# Design review of a minibinder against a Kitasatospora RICIN domain

The site on this RICIN domain-containing protein, from an unclassified Kitasatospora, posed a problem of mixed chemistry. Nonpolar side chains on its strands and loops lay among acidic and basic ones, so a binder had to cover greasy surface without leaving the neighbouring charges short of water or partners. Every structure and binding effect described here was computed, and none was measured.

Target sequence: MSAKTTIVVRNYSDGTSLAAGEGGRLRSRDSTARPQTWILTEVDSFGDGVGICTFSSTASPGTCLQAAGVGAAVTHEAGDGESSAQLWVVEPGGETTIGAVGSRGAVLQGNGPDAPVTLVRARGTLNQRWILHAE

Starting design, a 65-residue minibinder: MTVEELLAQLKRDQKNEAGYSDKKVNKILSKARKALDPDNDLYNKLVVRGYIAEVIMEAKRLARQ

Structure prediction before any mutation:
Amino acid sequence: MSAKTTIVVRNYSDGTSLAAGEGGRLRSRDSTARPQTWILTEVDSFGDGVGICTFSSTASPGTCLQAAGVGAAVTHEAGDGESSAQLWVVEPGGETTIGAVGSRGAVLQGNGPDAPVTLVRARGTLNQRWILHAE
Amino acid sequence: MTVEELLAQLKRDQKNEAGYSDKKVNKILSKARKALDPDNDLYNKLVVRGYIAEVIMEAKRLARQ
């Protein structure tokens, strides 16, 4: 049985939260707005505490965070993690990059309130780090 | 064999609907997990993790065939 945790996903740099929007789009909610929750599922692991995970939207059930290509806006699409585009590398401890398995070396980047969330080459910047807060 | 070459082989076997024994899968998973590289470059670490993750997931798919 895969471990599942209901979480809020917040960008380290500005506290904006990940939200499923219309049309498969993701939105960054301002840090003062009510955040959406996601179900984080560890489908497997590397054996050192780092997980291979899906992020399922509770606001748009049946959809998962999906990489759409480096430089593109990340989406939420129907699926269950069978595609590597819906698999993500997540560090333990609640603070992490969110690295695309299918777009190797790229990570989720927040770009401020009400802006798209994008897939970007990992650079170690604060807007590429996320706080995963268990509910 | 590199992790990239291993992944390509697994994808070929999946396409051809080859099934893998649990023993073969467990050997592949152990090998993939041991291939983790203590690189300080975040980008390179995530590239390696990406390949290893795909090997893990593909081996599990082959075990289900």
């Amino acid at each position: 049985m895969s471990a599942k945790t209901t979480i809020v996903v917040r960008n380290y740099s500005d506290g904006t939260s990940l939200a499923a929007g219309e049309g498969g789009r993701l939105r960054s909610r301002d840090s003062t707005a009510r955040p959406q929750t996601w179900i984080l599922t560890e489908v497997d692991s590397f054996g050192d505490g780092v997980g291979i995970c899906t992020f399922s939207s509770t606001a748009s059930p049946g959809t998962c965070l999906q990489a759409a290509g480096v430089g593109a806006a990340v989406t939420h699409e129907a699926g269950d993690g069978e595609s590597s585009a819906q698999l993500w590398v997540v560090e333990p401890g609640g603070e992490t990059t969110i690295g695309a398995v299918g777009s190797r070396g790229a990570v989720l980047q927040g770009n401020g309130p009400d802006a798209p969330v994008t897939l970007v080459r990992a650079r170690g910047t604060l807007n590429q780090r996320w706080i995963l807060h268990a509910e | 064999m590199t992790v990239e070459e291993l992944l390509a082989q697994l994808k070929r076997d999946q396409k051809n609907e080859a099934g893998y024994s649990d023993k073969k899968v467990n050997k592949i998973l152990s090998k993939a997990r041991k291939a983790l590289d203590p690189d300080n470059d975040l980008y390179n670490k995530l590239v390696v993790r990406g390949y290893i993750a795909e090997v893990i997931m593909e081996a599990k798919r082959l075990a289900r065939q």

In the starting model, the binder's third helix made most of the contacts, reaching the target's nonpolar Phe46, Ile52 and Val101, its acidic Asp44, Asp48 and Glu82, and its basic Arg104 and Arg121. Each design applied replacements to the current lead, initially the starting design, and was compared with it. Residues below belong to the binder unless assigned to the target.

Design 1. Arg49Leu + Glu54Lys was predicted to be a large loss for binding. In helix 3, Arg49 had formed a salt bridge with target Asp48 and lain against target Phe46, Val50 and Val89, while Glu54 had paired with target Arg104 and hydrogen-bonded to target Ser84. The variant could not be placed reliably. Leucine cannot form a salt bridge and lysine would face a like charge, but the two effects were not separable here.

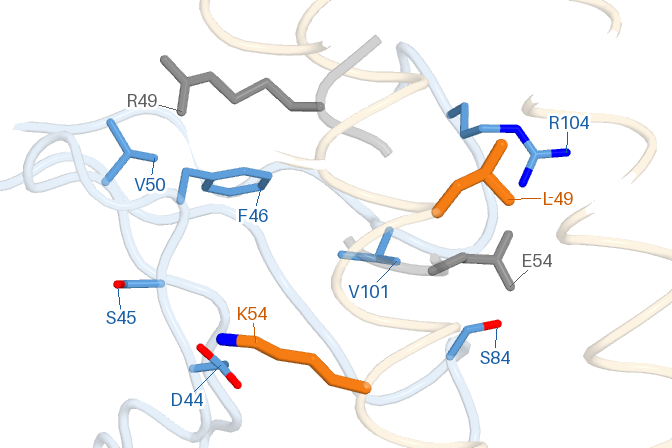
Arg49Leu + Glu54Lys laid onto the earlier pose near target Phe46, Val50, Ser84 and Arg104, with old side chains gray, new ones orange and target residues blue. Throughout, dashed lines are the polar contacts of just the one model drawn; a bond that most other predictions lack is treated as absent in the text.

Design 2. With Asn26Asp, predicted binding came out stronger than for the current lead. This helix 2 position had no lasting contact with the target as either amide or acid, so the contacts did not explain the gain. The replacement was carried forward.

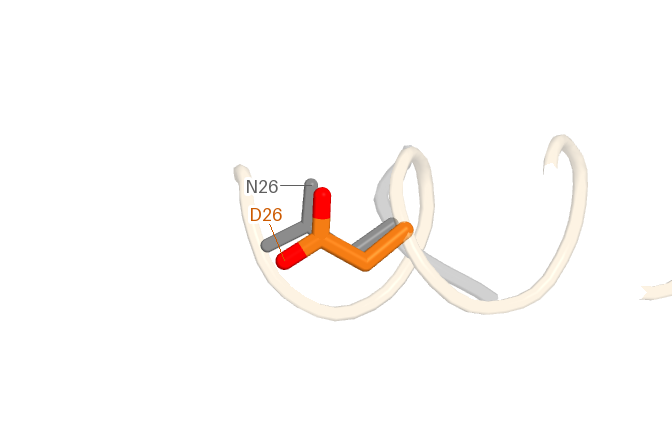
Asn26Asp, with no target residue close enough to be drawn.

Design 3. Tyr51Asn registered as a large predicted regression from the current lead. Tyr51, in helix 3, had rested against target Arg104, and without it no dependable pose emerged. An aromatic ring offers arginine a broad face that a short amide cannot, which may be why this replacement cost so much.

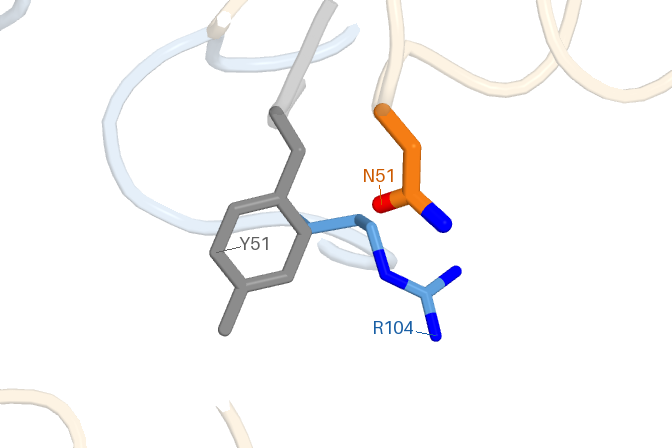
Tyr51Asn beside target Arg104.

Design 4. Swapped into the current lead, Tyr51Pro + Ile52Tyr severely impaired predicted binding. These helix 3 neighbours had contacted target Arg104 and Phe46 respectively, and the variant's placement was uncertain. Proline removed the ring and a backbone hydrogen-bond donor from mid-helix, while tyrosine added bulk next door. Either could have contributed.

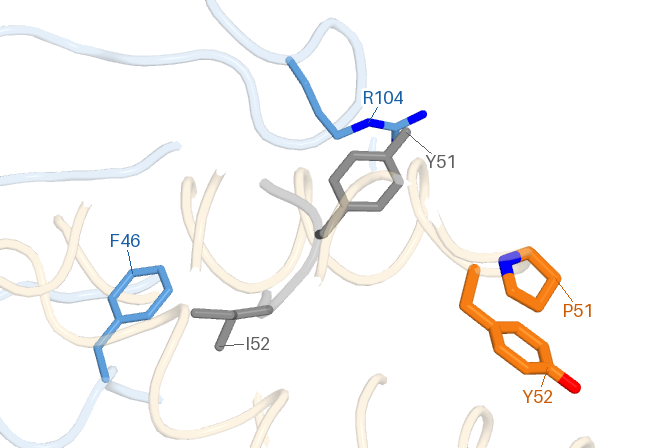
Tyr51Pro + Ile52Tyr laid onto the earlier pose, with target Phe46 and Arg104.

Design 5. Relative to the current lead, Leu46Ile + Tyr51Ala made a far poorer predicted binder. Leu46, in helix 3, had only grazed the target, whereas isoleucine settled against target Gly105 and Val107. Ala51 still reached target Arg104, but Arg33 lost its hold on target Ser45 and Phe46. The missing ring was a plausible cause, given design 3, although the isoleucine could not be cleared.

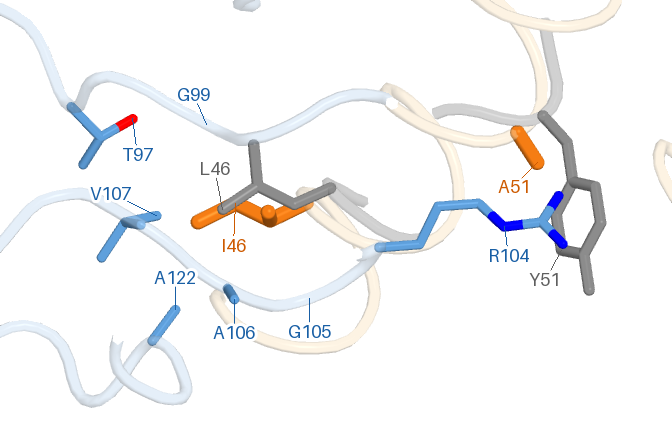
Leu46Ile + Tyr51Ala with target Arg104, Gly105 and Val107.

Design 6. Val47Ala was a large loss for modelled binding. Both side chains touched target Arg104 from helix 3. Elsewhere, Glu54 gained contact with target Val101 and Met57 left target Leu87. Valine probably filled the space beside the arginine more closely, with the smaller residue letting the helix shift.

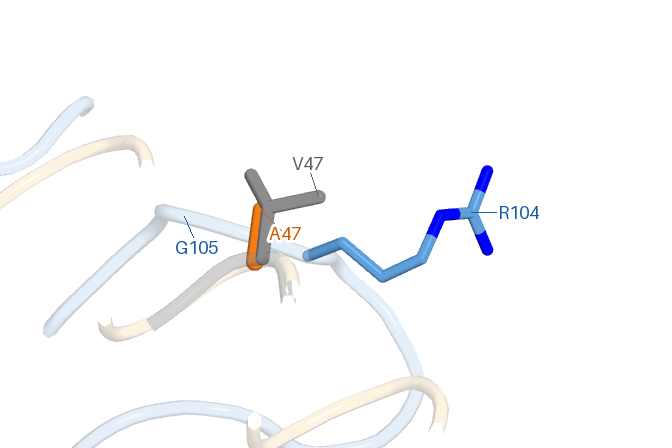
Val47Ala with target Arg104 and Gly105.

Design 7. With Ala18Leu + Leu36Ala, binding was predicted to be stronger than for the current lead. Position 18, in helix 1, made no steady contact before or after, and the loop residue Leu36 gave up only a glancing touch on target Phe46 and Asp48. The interface rearranged, however. Arg33 released target Asp44, Ser45 and Phe46, Met1 reached target Gly47 and Asp48, and Asp37 formed a salt bridge with target Arg121. The benefit appeared indirect and could not be assigned to either replacement. Both were kept.

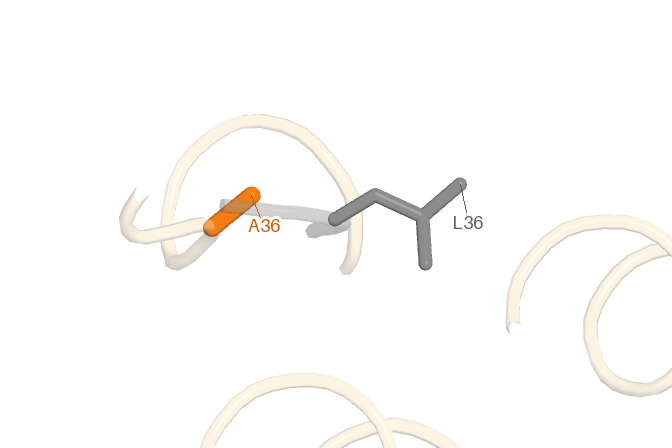
Leu36Ala, with the old binder laid onto the new pose and no target residue near enough to be drawn.

Design 8. Gly50Thr + Tyr51Asp came in as a predicted regression from the current lead. Gly50, in helix 3, had scarcely met target Val101 and Arg104, and threonine contacted both. Asp51 formed a salt bridge with that arginine, while Met1 and the contact between Leu46 and target Val89 came away. A complementary charge apparently did not make up for the ring, or the threonine crowded a close approach.

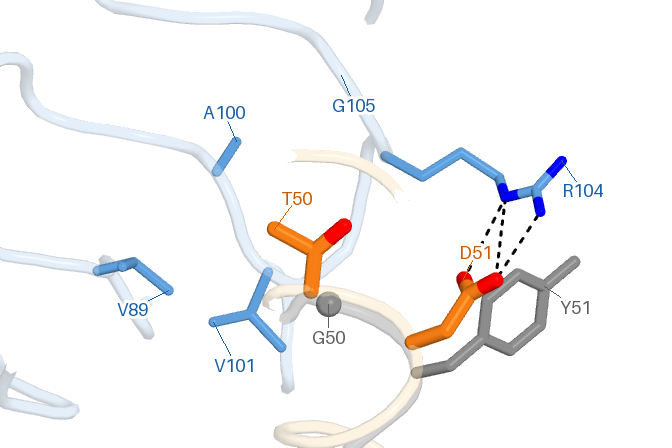
Gly50Thr + Tyr51Asp with target Val101 and Arg104.

Design 9. Introduced into the current lead, Asn44Ser greatly boosted predicted binding. Neither residue at this helix 3 position held a contact with the target. Elsewhere, Gln9 gained a hydrogen bond to the backbone of target Phe46, Ala53 met that residue, and Leu42 reached target Thr97, while Met1 left target Gly47 and Arg49 left target Val89. The smaller side chain may have let the binder seat differently, though the contacts gave no direct cause. This design became the current lead.

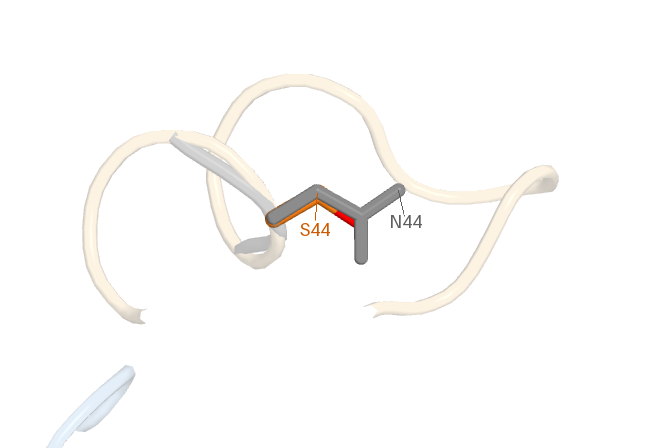
Asn44Ser, with no target residue within drawing range.

Design 10. Compared with the current lead, Gln9Gly + Leu42Tyr gave a poorer predicted binder. Glycine, in helix 1, lost the hydrogen bond to the backbone of target Phe46. In helix 3, Leu42 had lain on target Thr97 and Ala122, but tyrosine met target Arg123 and Gly124 instead, perhaps because the ring did not fit the original spot. Glycine's weak preference for helices was another possible cost.

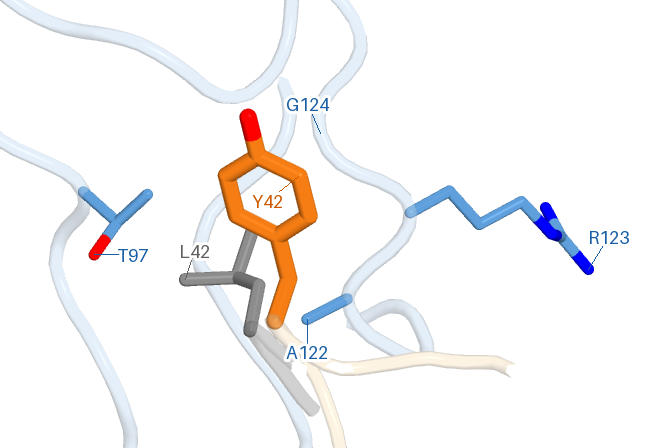
Leu42Tyr with target Thr97, Ala122, Arg123 and Gly124.

Design 11. Arg49Gln + Ile56Val was predicted to be roughly binding-neutral. Glutamine stayed against target Phe46 and Val50 and exchanged the salt bridge to target Asp48 for a hydrogen bond to target Glu91. Further along helix 3, valine preserved the contacts with target Asp44 and Ile52. This suggested that position 49 could do without a charge if it kept a polar tip. The current lead was retained.

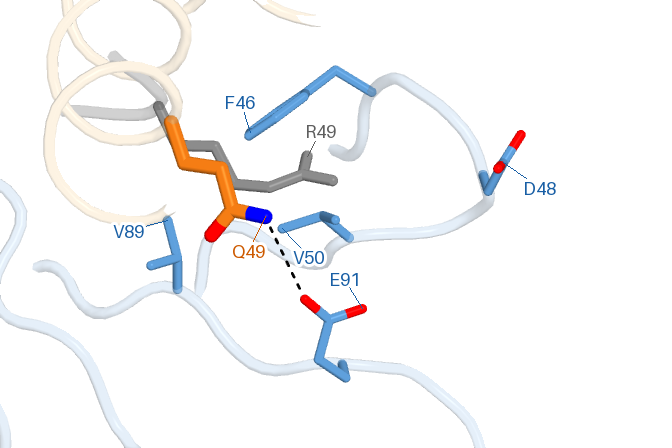
Arg49Gln with target Phe46, Asp48, Val50 and Glu91.

Design 12. With Val47Tyr + Ile52Trp, computed binding came out far weaker than for the current lead. Tyr47 still touched target Arg104 and Trp52 still touched target Phe46. However, Gln9 moved from the backbone of target Phe46 to target Asp48, Met1 left that aspartate, and Leu42 left target Thr97. One or both large rings probably pushed the binder out of its earlier seat.

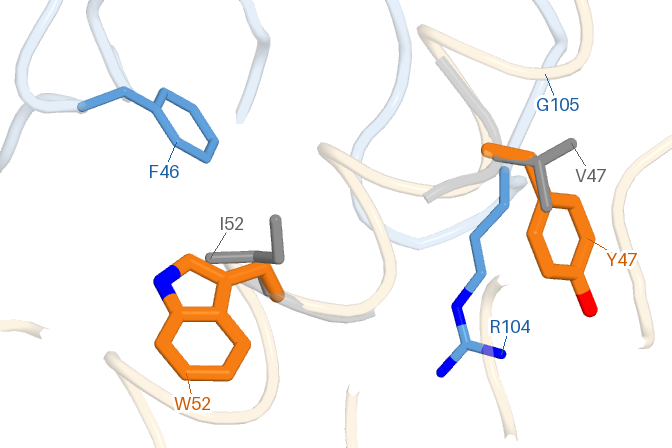
Val47Tyr + Ile52Trp with target Phe46, Arg104 and Gly105.

Design 13. Ile52Leu amounted to no real predicted change from the current lead. Leucine kept the contact with target Phe46, and Leu46 picked up target Gly105. An aliphatic side chain of the same size seemed to serve equally well despite its different branching. The replacement was not carried forward.

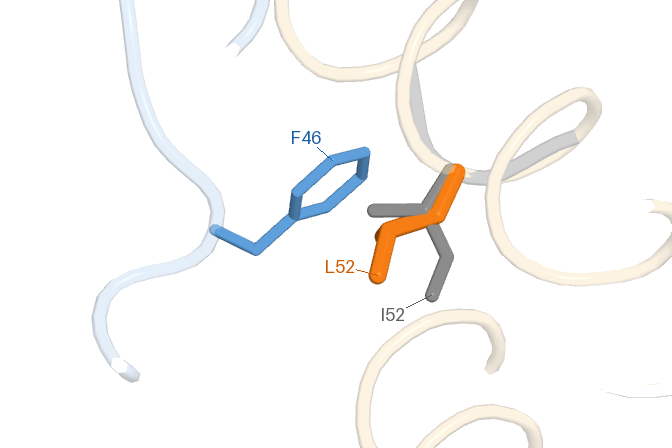
Ile52Leu beside target Phe46.

Design 14. Placed in the current lead, Arg49Val + Glu54Tyr sharply impaired modelled binding. Arg49 had covered target Phe46 and Val50 and paired with target Asp48, while Glu54 by this stage contacted target Ser84 and Val101. No trustworthy pose was found. As in design 1, position 49 had lost its polar end, but the added bulk at 54 could also have mattered.

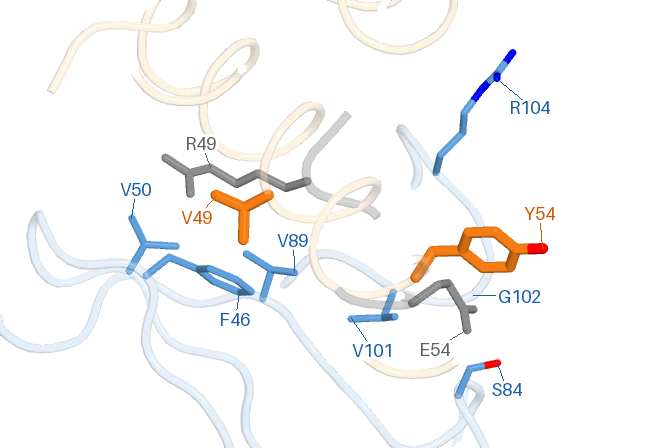
Arg49Val + Glu54Tyr with target Phe46, Val50, Ser84 and Val101.

Design 15. Relative to the current lead, Leu46Ser made a poorer binder in the prediction. Serine gave up leucine's contact with target Val89 and hydrogen-bonded to the backbone of target Gly105. Glu54 turned from target Ser84 and Val101 to a salt bridge with target Arg104, and Leu42 left target Thr97. The new polar bonds apparently did not repay the lost nonpolar contact.

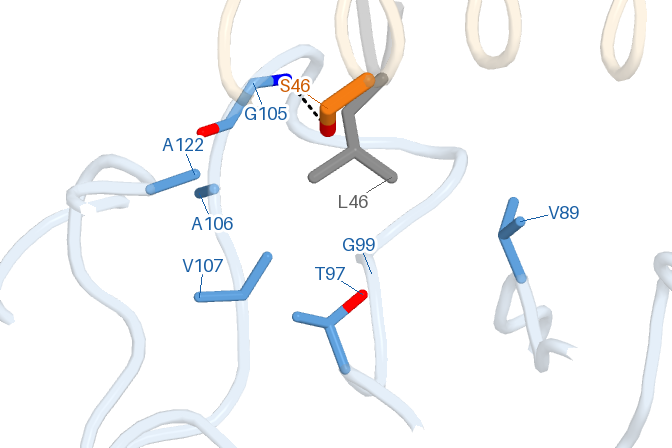
Leu46Ser with target Val89, Thr97, Gly105 and Val107.

Design 16. Ile52Lys + Met57Phe was a large predicted loss for binding. Ile52 had met target Phe46, and Met57, later in helix 3, had lain against target Val43 and Leu87. The variant had no reliable placement. A charge at a nonpolar contact and a rigid ring in place of a flexible chain were both plausible liabilities.

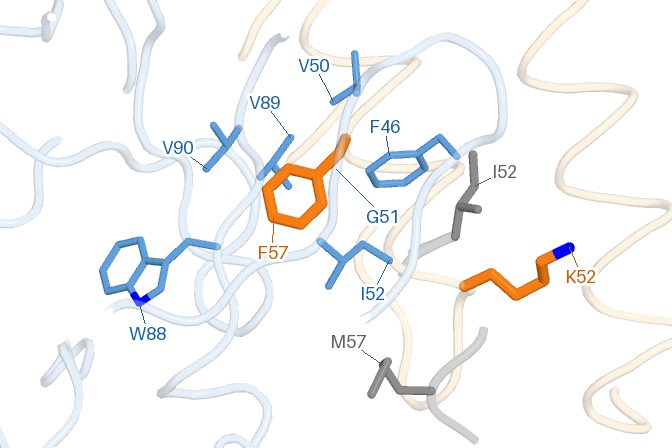
Ile52Lys + Met57Phe laid onto the earlier pose, with target Phe46, Val50, Ile52 and Val89.

Design 17. With Ala53Pro + Ile56Met, binding was expected to be far weaker than for the current lead. Ala53 had nestled among target Phe46, Ile52 and Val101, with Ile56 against target Asp44 and Ile52. The resulting pose was too uncertain to interpret. Proline may have distorted helix 3 at the centre of the interface, though the longer methionine was not tested alone.

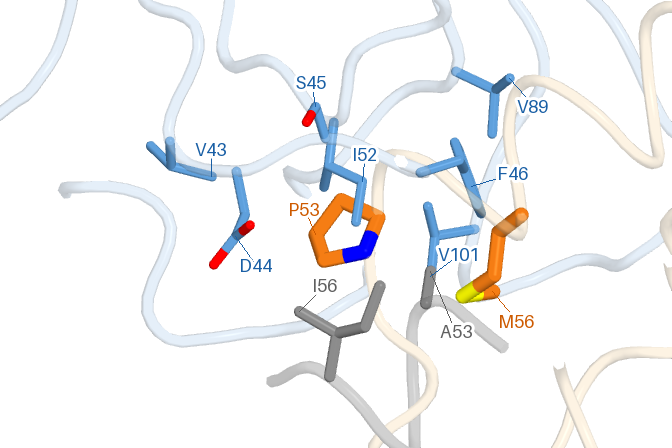
Ala53Pro + Ile56Met laid onto the earlier pose, with target Asp44, Phe46, Ile52 and Val101.

Design 18. Arg49Leu, this time alone, marked a large predicted regression from the current lead. Leucine touched target Val50 and Val89 but lost target Phe46 and the salt bridge with target Asp48. Gln9's backbone hydrogen bond and Ala53's contact with target Phe46 also disappeared. Set beside the tolerated glutamine, this pointed to a need for length and a polar end near the target's acids.

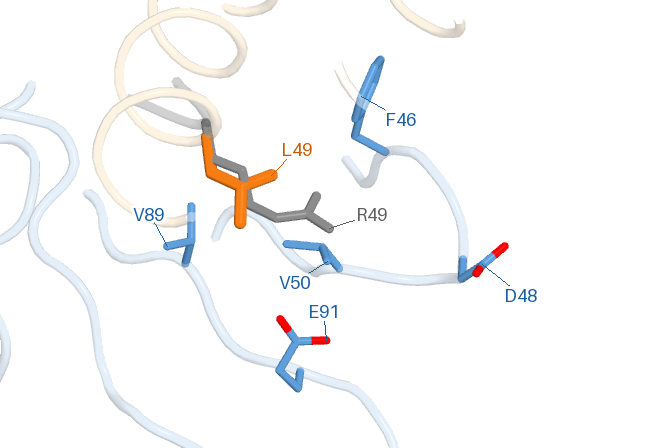
Arg49Leu with target Phe46, Asp48, Val50 and Val89.

Design 19. Swapped into the current lead, Glu54Ile did not appreciably alter predicted binding. Isoleucine kept the contact with target Val101 and dropped the hydrogen bond to target Ser84. The acid therefore seemed dispensable, which suggested that position 49 could account for much of the loss in designs 1 and 14. The replacement was not adopted.

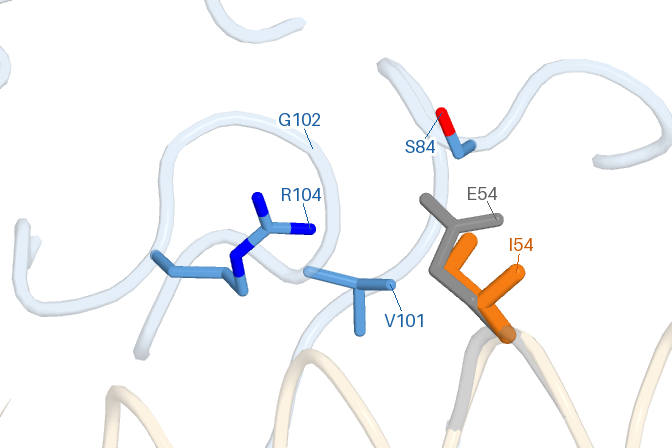
Glu54Ile with target Ser84, Val101 and Arg104.

The best overall was design 9, carrying Ala18Leu + Asn26Asp + Leu36Ala + Asn44Ser. Its predicted binding was far better than that of the starting design, and its interface was modelled with confidence.

Final sequence: MTVEELLAQLKRDQKNELGYSDKKVDKILSKARKAADPDNDLYSKLVVRGYIAEVIMEAKRLARQ

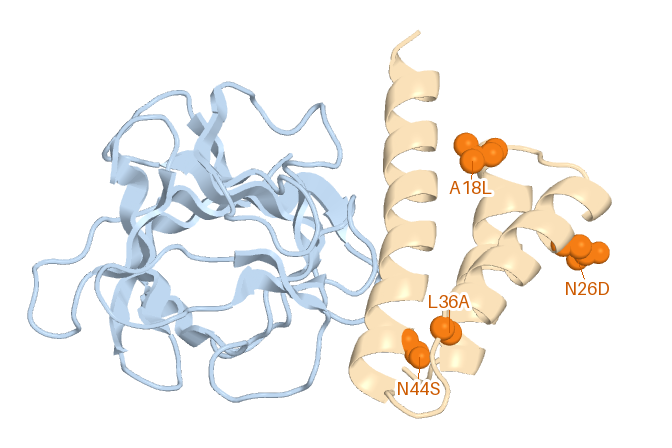
The whole final complex, with the target pale blue, the binder pale orange and side chains that differ from the start as orange spheres.

For this target, the predictions favored an unbroken helix 3 with modestly sized nonpolar side chains along its contact face. These were Leu42 on target Thr97 and Ala122, Leu46 on target Val89, isoleucine or leucine at 52 on target Phe46, and Ala53, Ile56 and Met57 across the patch formed by target Val43, Ile52, Leu87 and Val101. Target Arg104 was best served by Val47 and the ring of Tyr51. Position 49 called for a long, polar-tipped residue, arginine or probably glutamine, while 54 accepted glutamate or isoleucine. Salt bridges from Asp37, Lys60 and Arg64 to target Arg121, Asp44 and Glu82 completed the model, though none was probed directly.

The predictions argued against removing the ring at 51, shrinking Val47, or using serine at 46 or an aliphatic residue at 49. Prolines in helix 3 and added aromatic bulk on its contact face also fared badly, although only in paired replacements. Every retained replacement lay at a position without steady target contact in the final model, so the predictions favored preserving the contact face and varying the residues around it.